# Fitting a helical minibinder to an Ohr peroxiredoxin

Exposed leucines and phenylalanines offer a binder greasy surface to bury, but when glutamates and lysines lie beside them, it must cover that surface without stranding a charge away from water. This is the problem posed by a site on an Ohr subfamily peroxiredoxin from Novosphingobium sp. ST904. All structures and changes in binding here come from computation, not experiment.

Target sequence: MAPRYDAQVTALGGRDGAALSSDGRLRVEMTDQPRRKGADPSGISPEHLFAAGFATSFLAAIYMAAAACRKTLAADSNVTATLSNRPRNEGGATLDLSIDLPNFSTVEAAALVERAREYCLFIEAMQDKIDIGFDIA

Starting minibinder: MTEEELRQKVIDESIEFFKEHDGLTPENRKLLEEVVEELDEEHLELFMKILEKLLRMENPTPGDLVLIIIMVYSYKKFIDKIKGENN

Folding the sequences together gives this model.
């Protein structure tokens, strides 16, 4: 059996968070212990980079959806992406997005998240390639 | 369309996008070209699908395209890693 690994990234900010690569500085908080890292000189694994980008992009999409509804997100609104190589279904991998919108009820947050799916660059193209789950924290 | 024609189309359209939005830098060009050279046909098709959505968006930015480059690259590397670990 291949070694298990999970990656988790939490993004704050908004569309400006997509500047992950613009200044060459990305800091992510790890929620699990690395099992084994390859000989990557950068020290950033592809799963963490993908999770960080997806979380940042979806948070930006939530900001866009909120603006379209004339709503304001609390400053500590966040998206946490958990990427796993253990499929829930027949797919190869699972991406779970945990969304925390402190100034909204669960029902309001769910509606906003549903709208945000349309603004995100990646949902439509990726949903047939990876199992994407959404959870309102 | 052949893989090499698709690769060239991805590069050309991405460079045109960067030019139109004042985002073409030596760093962005190098990143684009290095990443796209490593993509197979499946991931080039993925790149094009996301790029086409970007082109339809209101007020796209050069940072959005940089994000596409990074996301497709990291996705390909992650999938390659999974396949290597499961074999």
């Amino acid at each position: 059996m291949a070694p298990r690994y999970d990656a988790q990234v939490t993004a704050l900010g908004g569309r400006d968070g997509a500047a992950l690569s613009s200044d060459g500085r990305l800091r992510v908080e790890m929620t699990d212990q690395p099992r084994r890292k390859g000989a990557d000189p950068s020290g950033i694994s592809p799963e963490h980079l993908f999770a960080a980008g997806f979380a940042t992009s979806f948070l930006a999409a939530i900001y866009m959806a909120a603006a379209a509804c004339r709503k304001t997100l609390a400053a500590d609104s966040n998206v946490t992406a958990t990427l796993s190589n253990r499929p829930r279904n027949e797919g190869g991998a699972t991406l779970d997005l945990s969304i925390d919108l402190p100034n909204f009820s669960t029902v309001e947050a769910a509606a906003l998240v549903e709208r945000a799916r349309e603004y995100c660059l990646f949902i439509e193209a990726m949903q047939d390639k990876i199992d994407i789950g959404f959870d309102i924290a | 369309m052949t893989e090499e024609e698709l690769r060239q189309k991805v590069i050309d359209e991405s460079i045109e996008f960067f030019k139109e939005h004042d985002g073409l830098t030596p760093e962005n060009r190098k990143l684009l070209e290095e990443v796209v050279e490593e993509l197979d046909e499946e991931h080039l098709e993925l790149f094009m699908k996301i790029l086409e959505k970007l082109l339809r968006m209101e007020n796209p930015t050069p940072g959005d395209l940089v994000l596409i480059i990074i996301m497709v690259y990291s996705y390909k590397k992650f999938i390659d890693k999974i396949k290597g670990e499961n074999n």

The binder's helix 3 lies along the target's Leu121, Ala125 and Met126, while helix 4 runs from the target's Phe122 across Phe50 toward Leu83. Each variant modifies the baseline, the best design so far, and every mutation is in the binder.

## Hydrophobic contacts along both helices

The first variant is K49D+L54S+M57F+M71L. The binder's Lys49 touches the target's Ala125, its Leu54 and Met57 meet the target's Leu121, and its Met71 spans the target's Phe50, Gly53, Phe54 and Phe122. The set is predicted to weaken binding sharply, and no reliable complex emerges. Serine gives up hydrophobic surface and branched leucine may lack methionine's reach, though the effects cannot be separated.

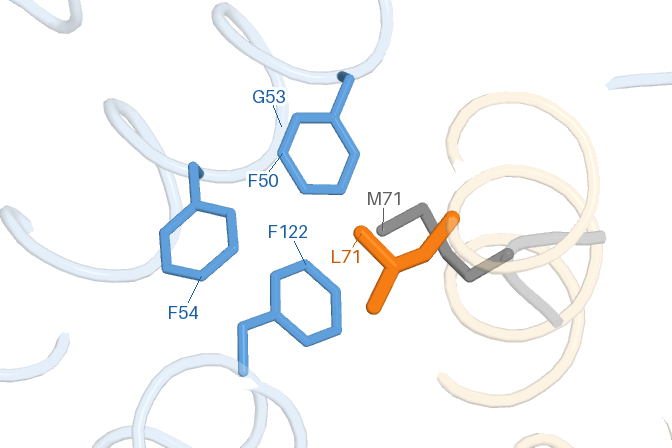
M71L beside the target's Phe50, Gly53, Phe54 and Phe122, with the old side chain gray, the new one orange and target residues blue. Each close-up shows one of several predicted models, with close polar atoms joined by dashes; the text follows the consensus of the predictions, so the two can differ.

Next comes I50M+I70F+F78M+I82V. The binder's Ile50 contacts the target's Leu121, Phe122 and Ala125; Ile70 meets the target's Leu49, Phe78 its Glu47, Leu83 and Ala93, and Ile82 its Asn85. Predicted binding is far weaker, with no trustworthy placement. All the replacements are hydrophobic, which suggests that shape matters as well as greasiness.

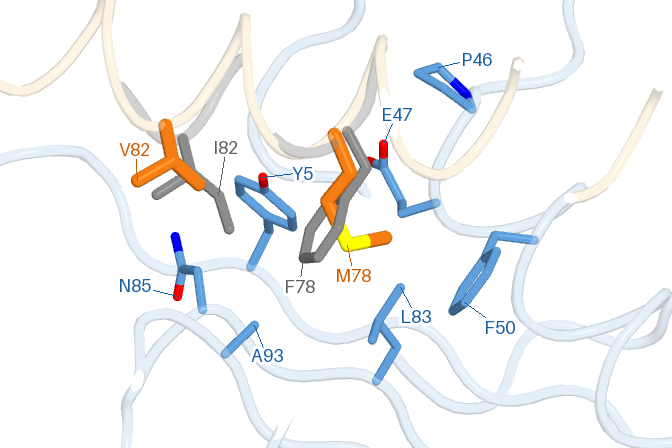
F78M and I82V with the target's Glu47, Leu83, Asn85 and Ala93.

In L46V+I50P+P60G+E85I, Ile50 changes along with the binder's Leu46, which rests against the target's Ala125, Met126 and Lys129. The binder's Pro60 has no lasting contact, and its Glu85 touches the target's Tyr5. This is predicted to weaken binding greatly. The binder repositions: Val46 keeps only the target's Met126, Pro50 loses Ala125, and Ile85 finds no partner. Its Lys53 gains a hydrogen bond to the target's Cys120 backbone, but its Leu54 and Met57 leave Leu121. Proline, which interrupts helical hydrogen bonding, may distort helix 3.

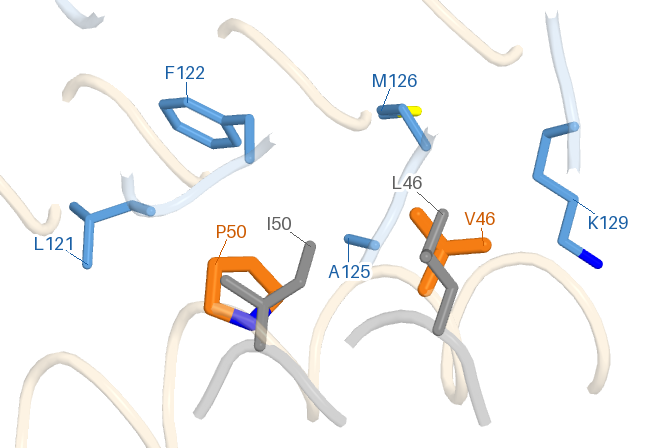
I50P and L46V with the target's Leu121, Phe122, Ala125, Met126 and Lys129.

S74V+Y75M alters neighbors in helix 4. Ser74 faces the target's Pro46, Leu49 and Phe50, and Tyr75 its Phe50, Met126 and Lys129. The pair is predicted to weaken binding severely, leaving the docking uncertain. Valine may crowd a tight spot, and methionine lacks a flat ring to lay against the target.

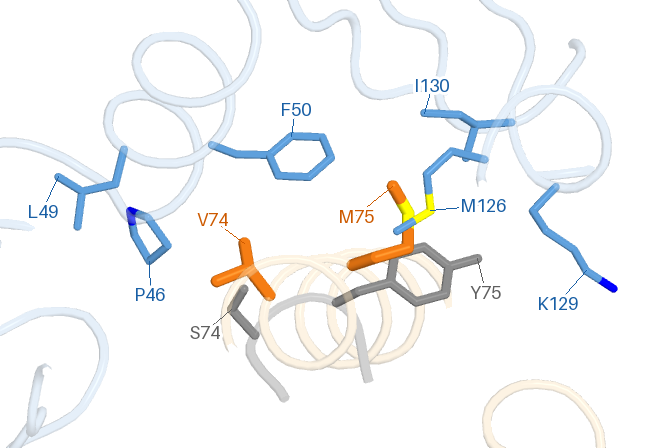
S74V and Y75M with the target's Pro46, Leu49, Phe50, Met126 and Lys129.

## The ends of the interface and the Phe122 patch

L46E+E85T replaces the binder's leucine beside the target's Met126 and its glutamate beside the target's Tyr5. A large loss of binding is predicted, and the model settles on no clear arrangement. Despite the target's nearby Lys129, a carboxylate is probably costly on this largely nonpolar patch.

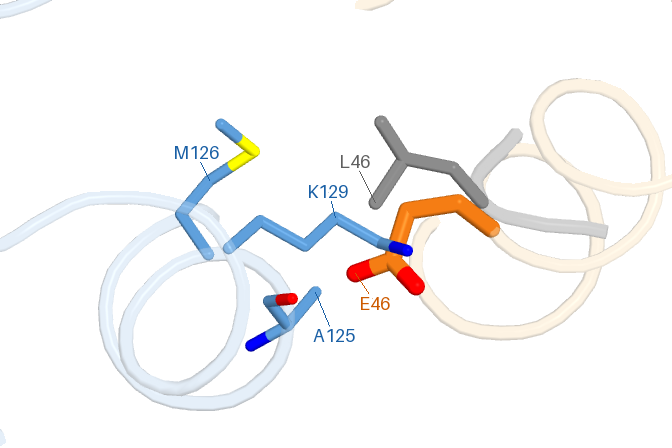
L46E with the target's Ala125, Met126 and Lys129.

With D64N+L67K, the residues replaced are Asp64, which grazes the target's Leu121, and Leu67, which lies against its Phe122. Binding is predicted to weaken drastically, without a dependable complex. Lysine may bury a charge against the ring, while asparagine removes a negative charge near the target's Arg15.

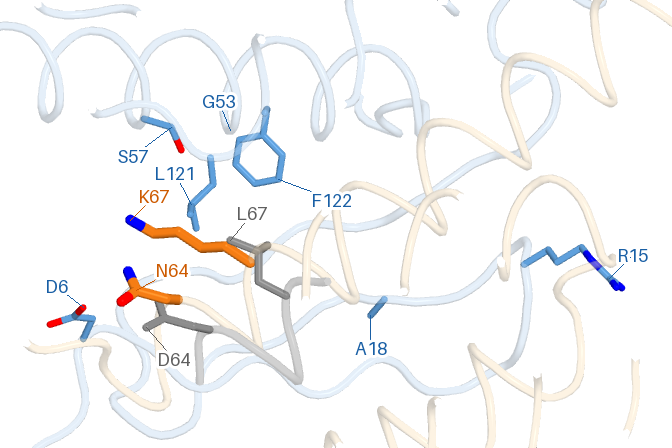
L67K and D64N with the target's Arg15, Leu121 and Phe122.

## Helix 4 over Phe50 and Leu83

S74T+F78W changes the binder's serine over the target's Phe50 and its phenylalanine by the target's Leu83. The combination is predicted to weaken binding considerably. The binder moves, neither new residue holds a contact, and Ile70 leaves the target's Leu49. Added bulk at one or both positions may push the helix away.

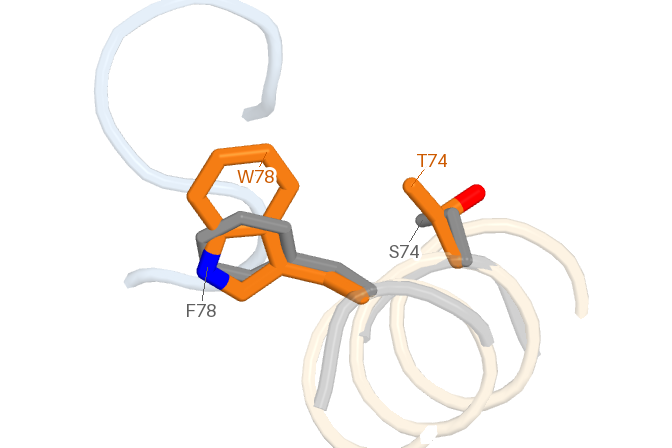
Close-up of F78W and S74T in the binder.

P60L+Y75P+I82T+E85Q touches the noncontacting Pro60, the Tyr75 ring against the target's Phe50, and the binder's contacts with the target's Asn85 and Tyr5. Modelled binding falls steeply, and no convincing fit appears. Proline is a likely contributor, removing the ring and straining helix 4.

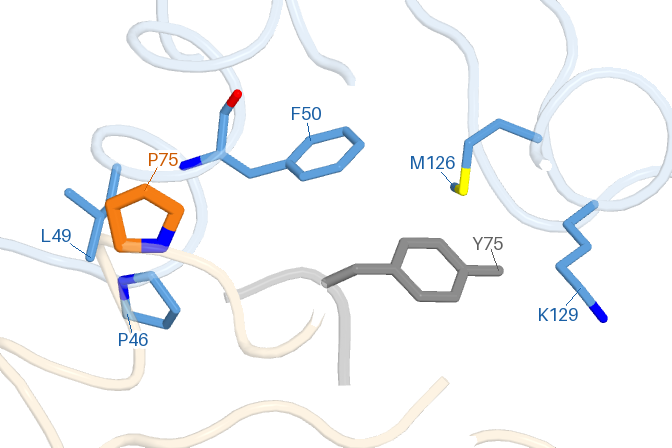
Y75P with the target's Phe50, Met126 and Lys129.

S74A+F78W returns to the serine facing the target's Pro46, Leu49 and Phe50 and the phenylalanine meeting its Glu47, Leu83 and Ala93. It is predicted to strengthen binding and becomes the baseline. As the binder resettles, Ala74 touches the target's Leu49 and Phe50. Trp78 retains the old ring's partners, adds Phe50 and hydrogen-bonds to the target's Asp6, while Tyr75 reaches the target's Ile130.

This variant differs from S74T+F78W only at position 74, so alanine is favored over threonine there. A small, helix-friendly side chain probably lets the helix sit close enough for tryptophan to engage.

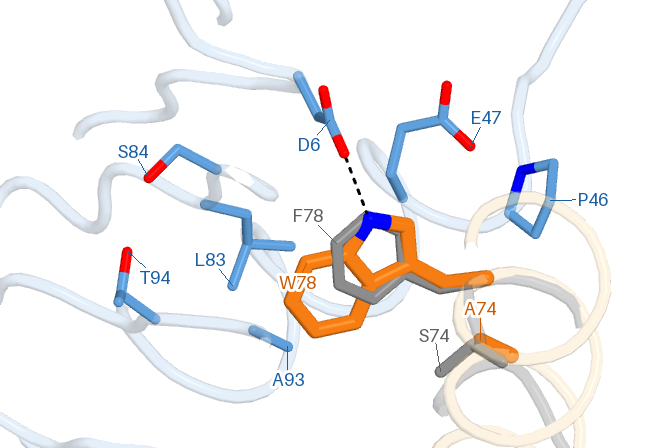
F78W and S74A with the target's Asp6, Pro46, Glu47, Leu83 and Ala93.

## Helix 3 beside Leu121 and Ala125

K49R+I50L exchanges the binder's lysine on the target's Ala125 and its isoleucine on the target's Leu121, Phe122 and Ala125. It is predicted to weaken binding sharply, with no credible docking. Both swaps look conservative, but leucine branches differently and arginine has a broader tip, so either could spoil a close fit.

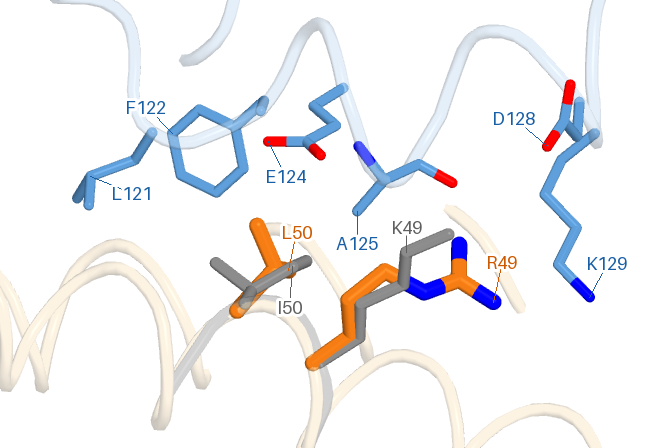
I50L and K49R with the target's Leu121, Phe122 and Ala125.

K53R+K77I replaces two binder lysines. Lys53 touches the target's Leu121, hydrogen-bonds to its Glu118 backbone and forms a salt bridge with its Glu124; Lys77 meets the target's Pro46. The result is weaker predicted binding. Arg53 keeps those interactions and adds a hydrogen bond to the target's Cys120 backbone, and Ile77 still touches Pro46. However, the binder shifts and Trp78 loses its bond to Asp6. A local gain may be offset elsewhere, though the contacts give no firm explanation.

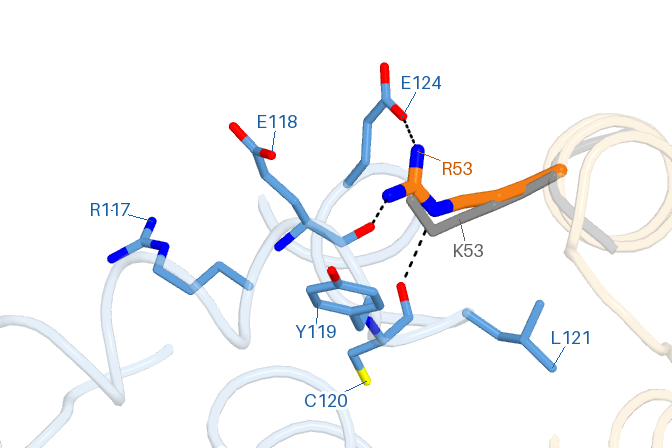
K53R with the target's Glu118, Cys120, Leu121 and Glu124.

## Around Met126, Lys129 and Pro46

L46V+I68V+Y73W+Y75F involves both helices. In the baseline, the binder's Leu46 touches the target's Ala125 and Met126, Ile68 its Leu121 and Phe122, and Tyr75 its Phe50, Met126 and Ile130; Tyr73 has no regular partner. Together the mutations are predicted to strengthen binding, and all are carried forward.

The binder's Val46 now meets the target's Met126 and Lys129, while Val68 only brushes its partners. Trp73 reaches the target's Pro46, and Phe75 adds Lys129 to the tyrosine's contacts. With the binder reseated, Ala74 leaves the target's Leu49, but Trp78 gains its Thr94 and Ile130, and Glu42 nestles against its Lys129. Trimming aliphatic side chains and shedding a hydroxyl may let the rings settle better, though no single mutation can take the credit. L46V also appeared in the I50P variant, so its company evidently matters.

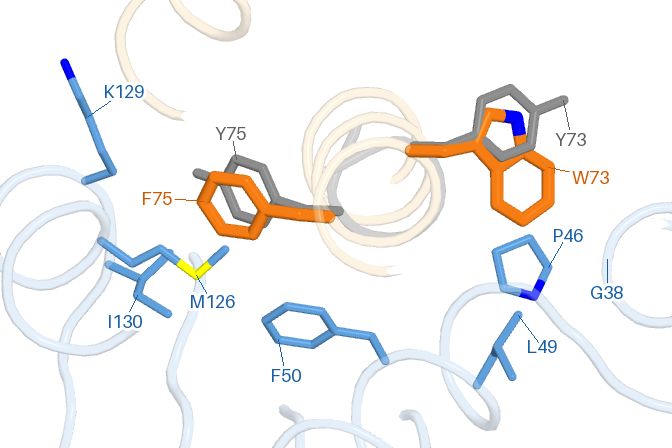
Y75F and Y73W with the target's Pro46, Phe50, Met126, Lys129 and Ile130.

V68I+W78Y restores isoleucine where valine skims the target's Leu121 and Phe122, and replaces the tryptophan spanning its Glu47, Phe50, Leu83, Ala93, Thr94 and Ile130. This is predicted to weaken binding greatly. In the altered complex neither new residue keeps a contact, and the binder's Asn86 loses a hydrogen bond to the target's Asn85. Tyrosine may cover this broad patch less well, or bring a hydroxyl it cannot accommodate.

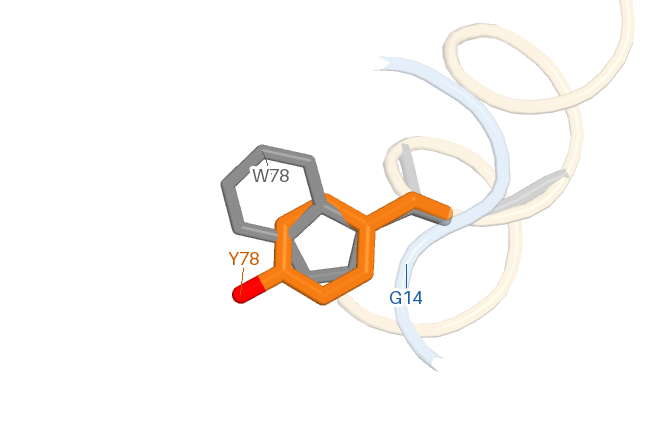
W78Y with the target's Gly14.

In E42D+F47M, the binder's Glu42 starts out lying against the target's Lys129 in a salt bridge, and its Phe47 has no persistent target contact. Predicted binding is essentially unchanged, and the baseline stays. Asp42 keeps the salt bridge without the close packing, and Met47 remains uninvolved. Charge seems to matter more than length at position 42.

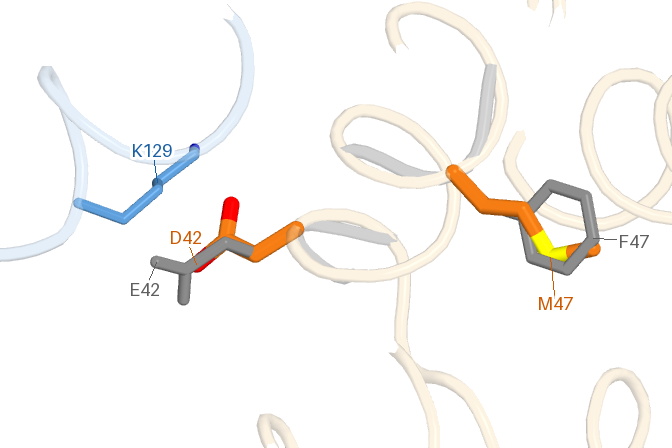
E42D and F47M with the target's Lys129.

## Helix 4 and the flanking salt bridges

A74S+W78Y replaces the binder's alanine, now against the target's Pro46 and Phe50, and the wide-reaching tryptophan. Binding is predicted to weaken markedly, and the binder's placement becomes unreliable. Both W78Y variants otherwise only restore a starting residue, which casts suspicion on tyrosine without isolating it.

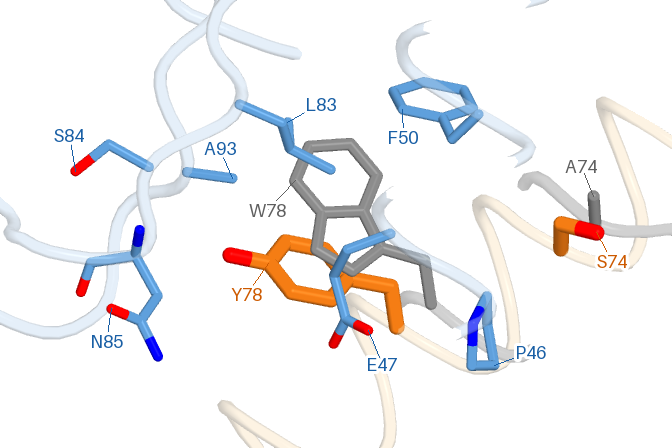
W78Y and A74S with the target's Pro46, Glu47, Phe50, Leu83 and Ala93.

E42K+E85Q changes the binder's glutamate paired with the target's Lys129 and the one hydrogen-bonded to the target's Asn85. The prediction is much weaker binding, with no well-defined complex. Lysine facing lysine would turn attraction into repulsion, consistent with aspartate being tolerated, though E85Q may contribute.

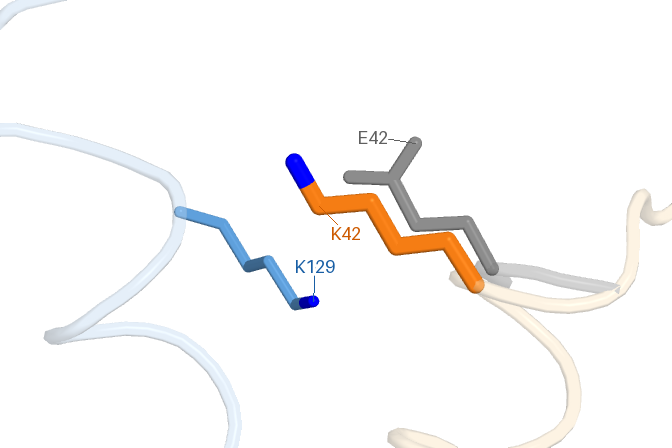
E42K with the target's Lys129.

V46R+M71A+K81R+I82M alters the binder's Val46 on the target's Met126 and Lys129, Met71 among its phenylalanines, Lys81 paired with its Glu47, and Ile82 by its Asn85 and Ala93. These are predicted to weaken binding severely, and no dependable structure results. Alanine probably leaves a central cavity, while arginine at position 46 brings charge to a greasy patch beside another positive charge.

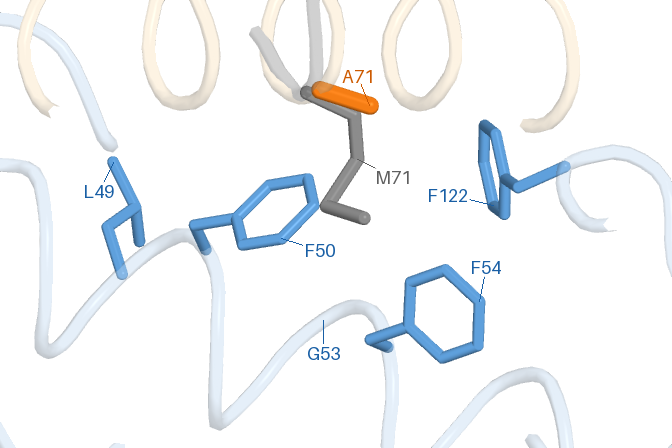
M71A with the target's Leu49, Phe50, Gly53, Phe54 and Phe122.

## What this target wants

The best design carries L46V+I68V+Y73W+S74A+Y75F+F78W. It has a confidently modelled interface and is predicted to bind far more strongly than the start.

Final sequence: MTEEELRQKVIDESIEFFKEHDGLTPENRKLLEEVVEELDEEHLEVFMKILEKLLRMENPTPGDLVLVIIMVWAFKKWIDKIKGENN

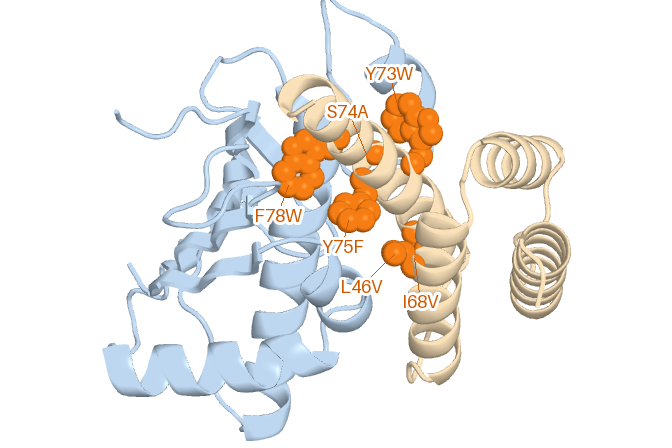
The final complex, with the target pale blue, the binder pale orange and side chains that differ from the start as orange spheres.

The predictions favor a closely fitted hydrophobic center, although most evidence comes from combined mutations. On the binder's helix 4, that means flexible Met71 among the target's phenylalanines, small Ala74 over its Phe50, and aromatic Phe75 and Trp78 reaching toward its Ile130 and Leu83, with Trp73 against its Pro46. The binder's Val46, Ile50, Leu54, Met57 and Leu67 supply nonpolar cover for the target's Leu121, Phe122 and Met126.

Around this center, the models favor complementary charges: an acid at binder position 42 for the target's Lys129, Asp64 for its Arg15 and Lys81 for its Glu47. They argue against prolines in the contact helices, branched side chains at binder position 74, tyrosine at 78, charges at 46 or 67, and a positive charge facing the target's Lys129.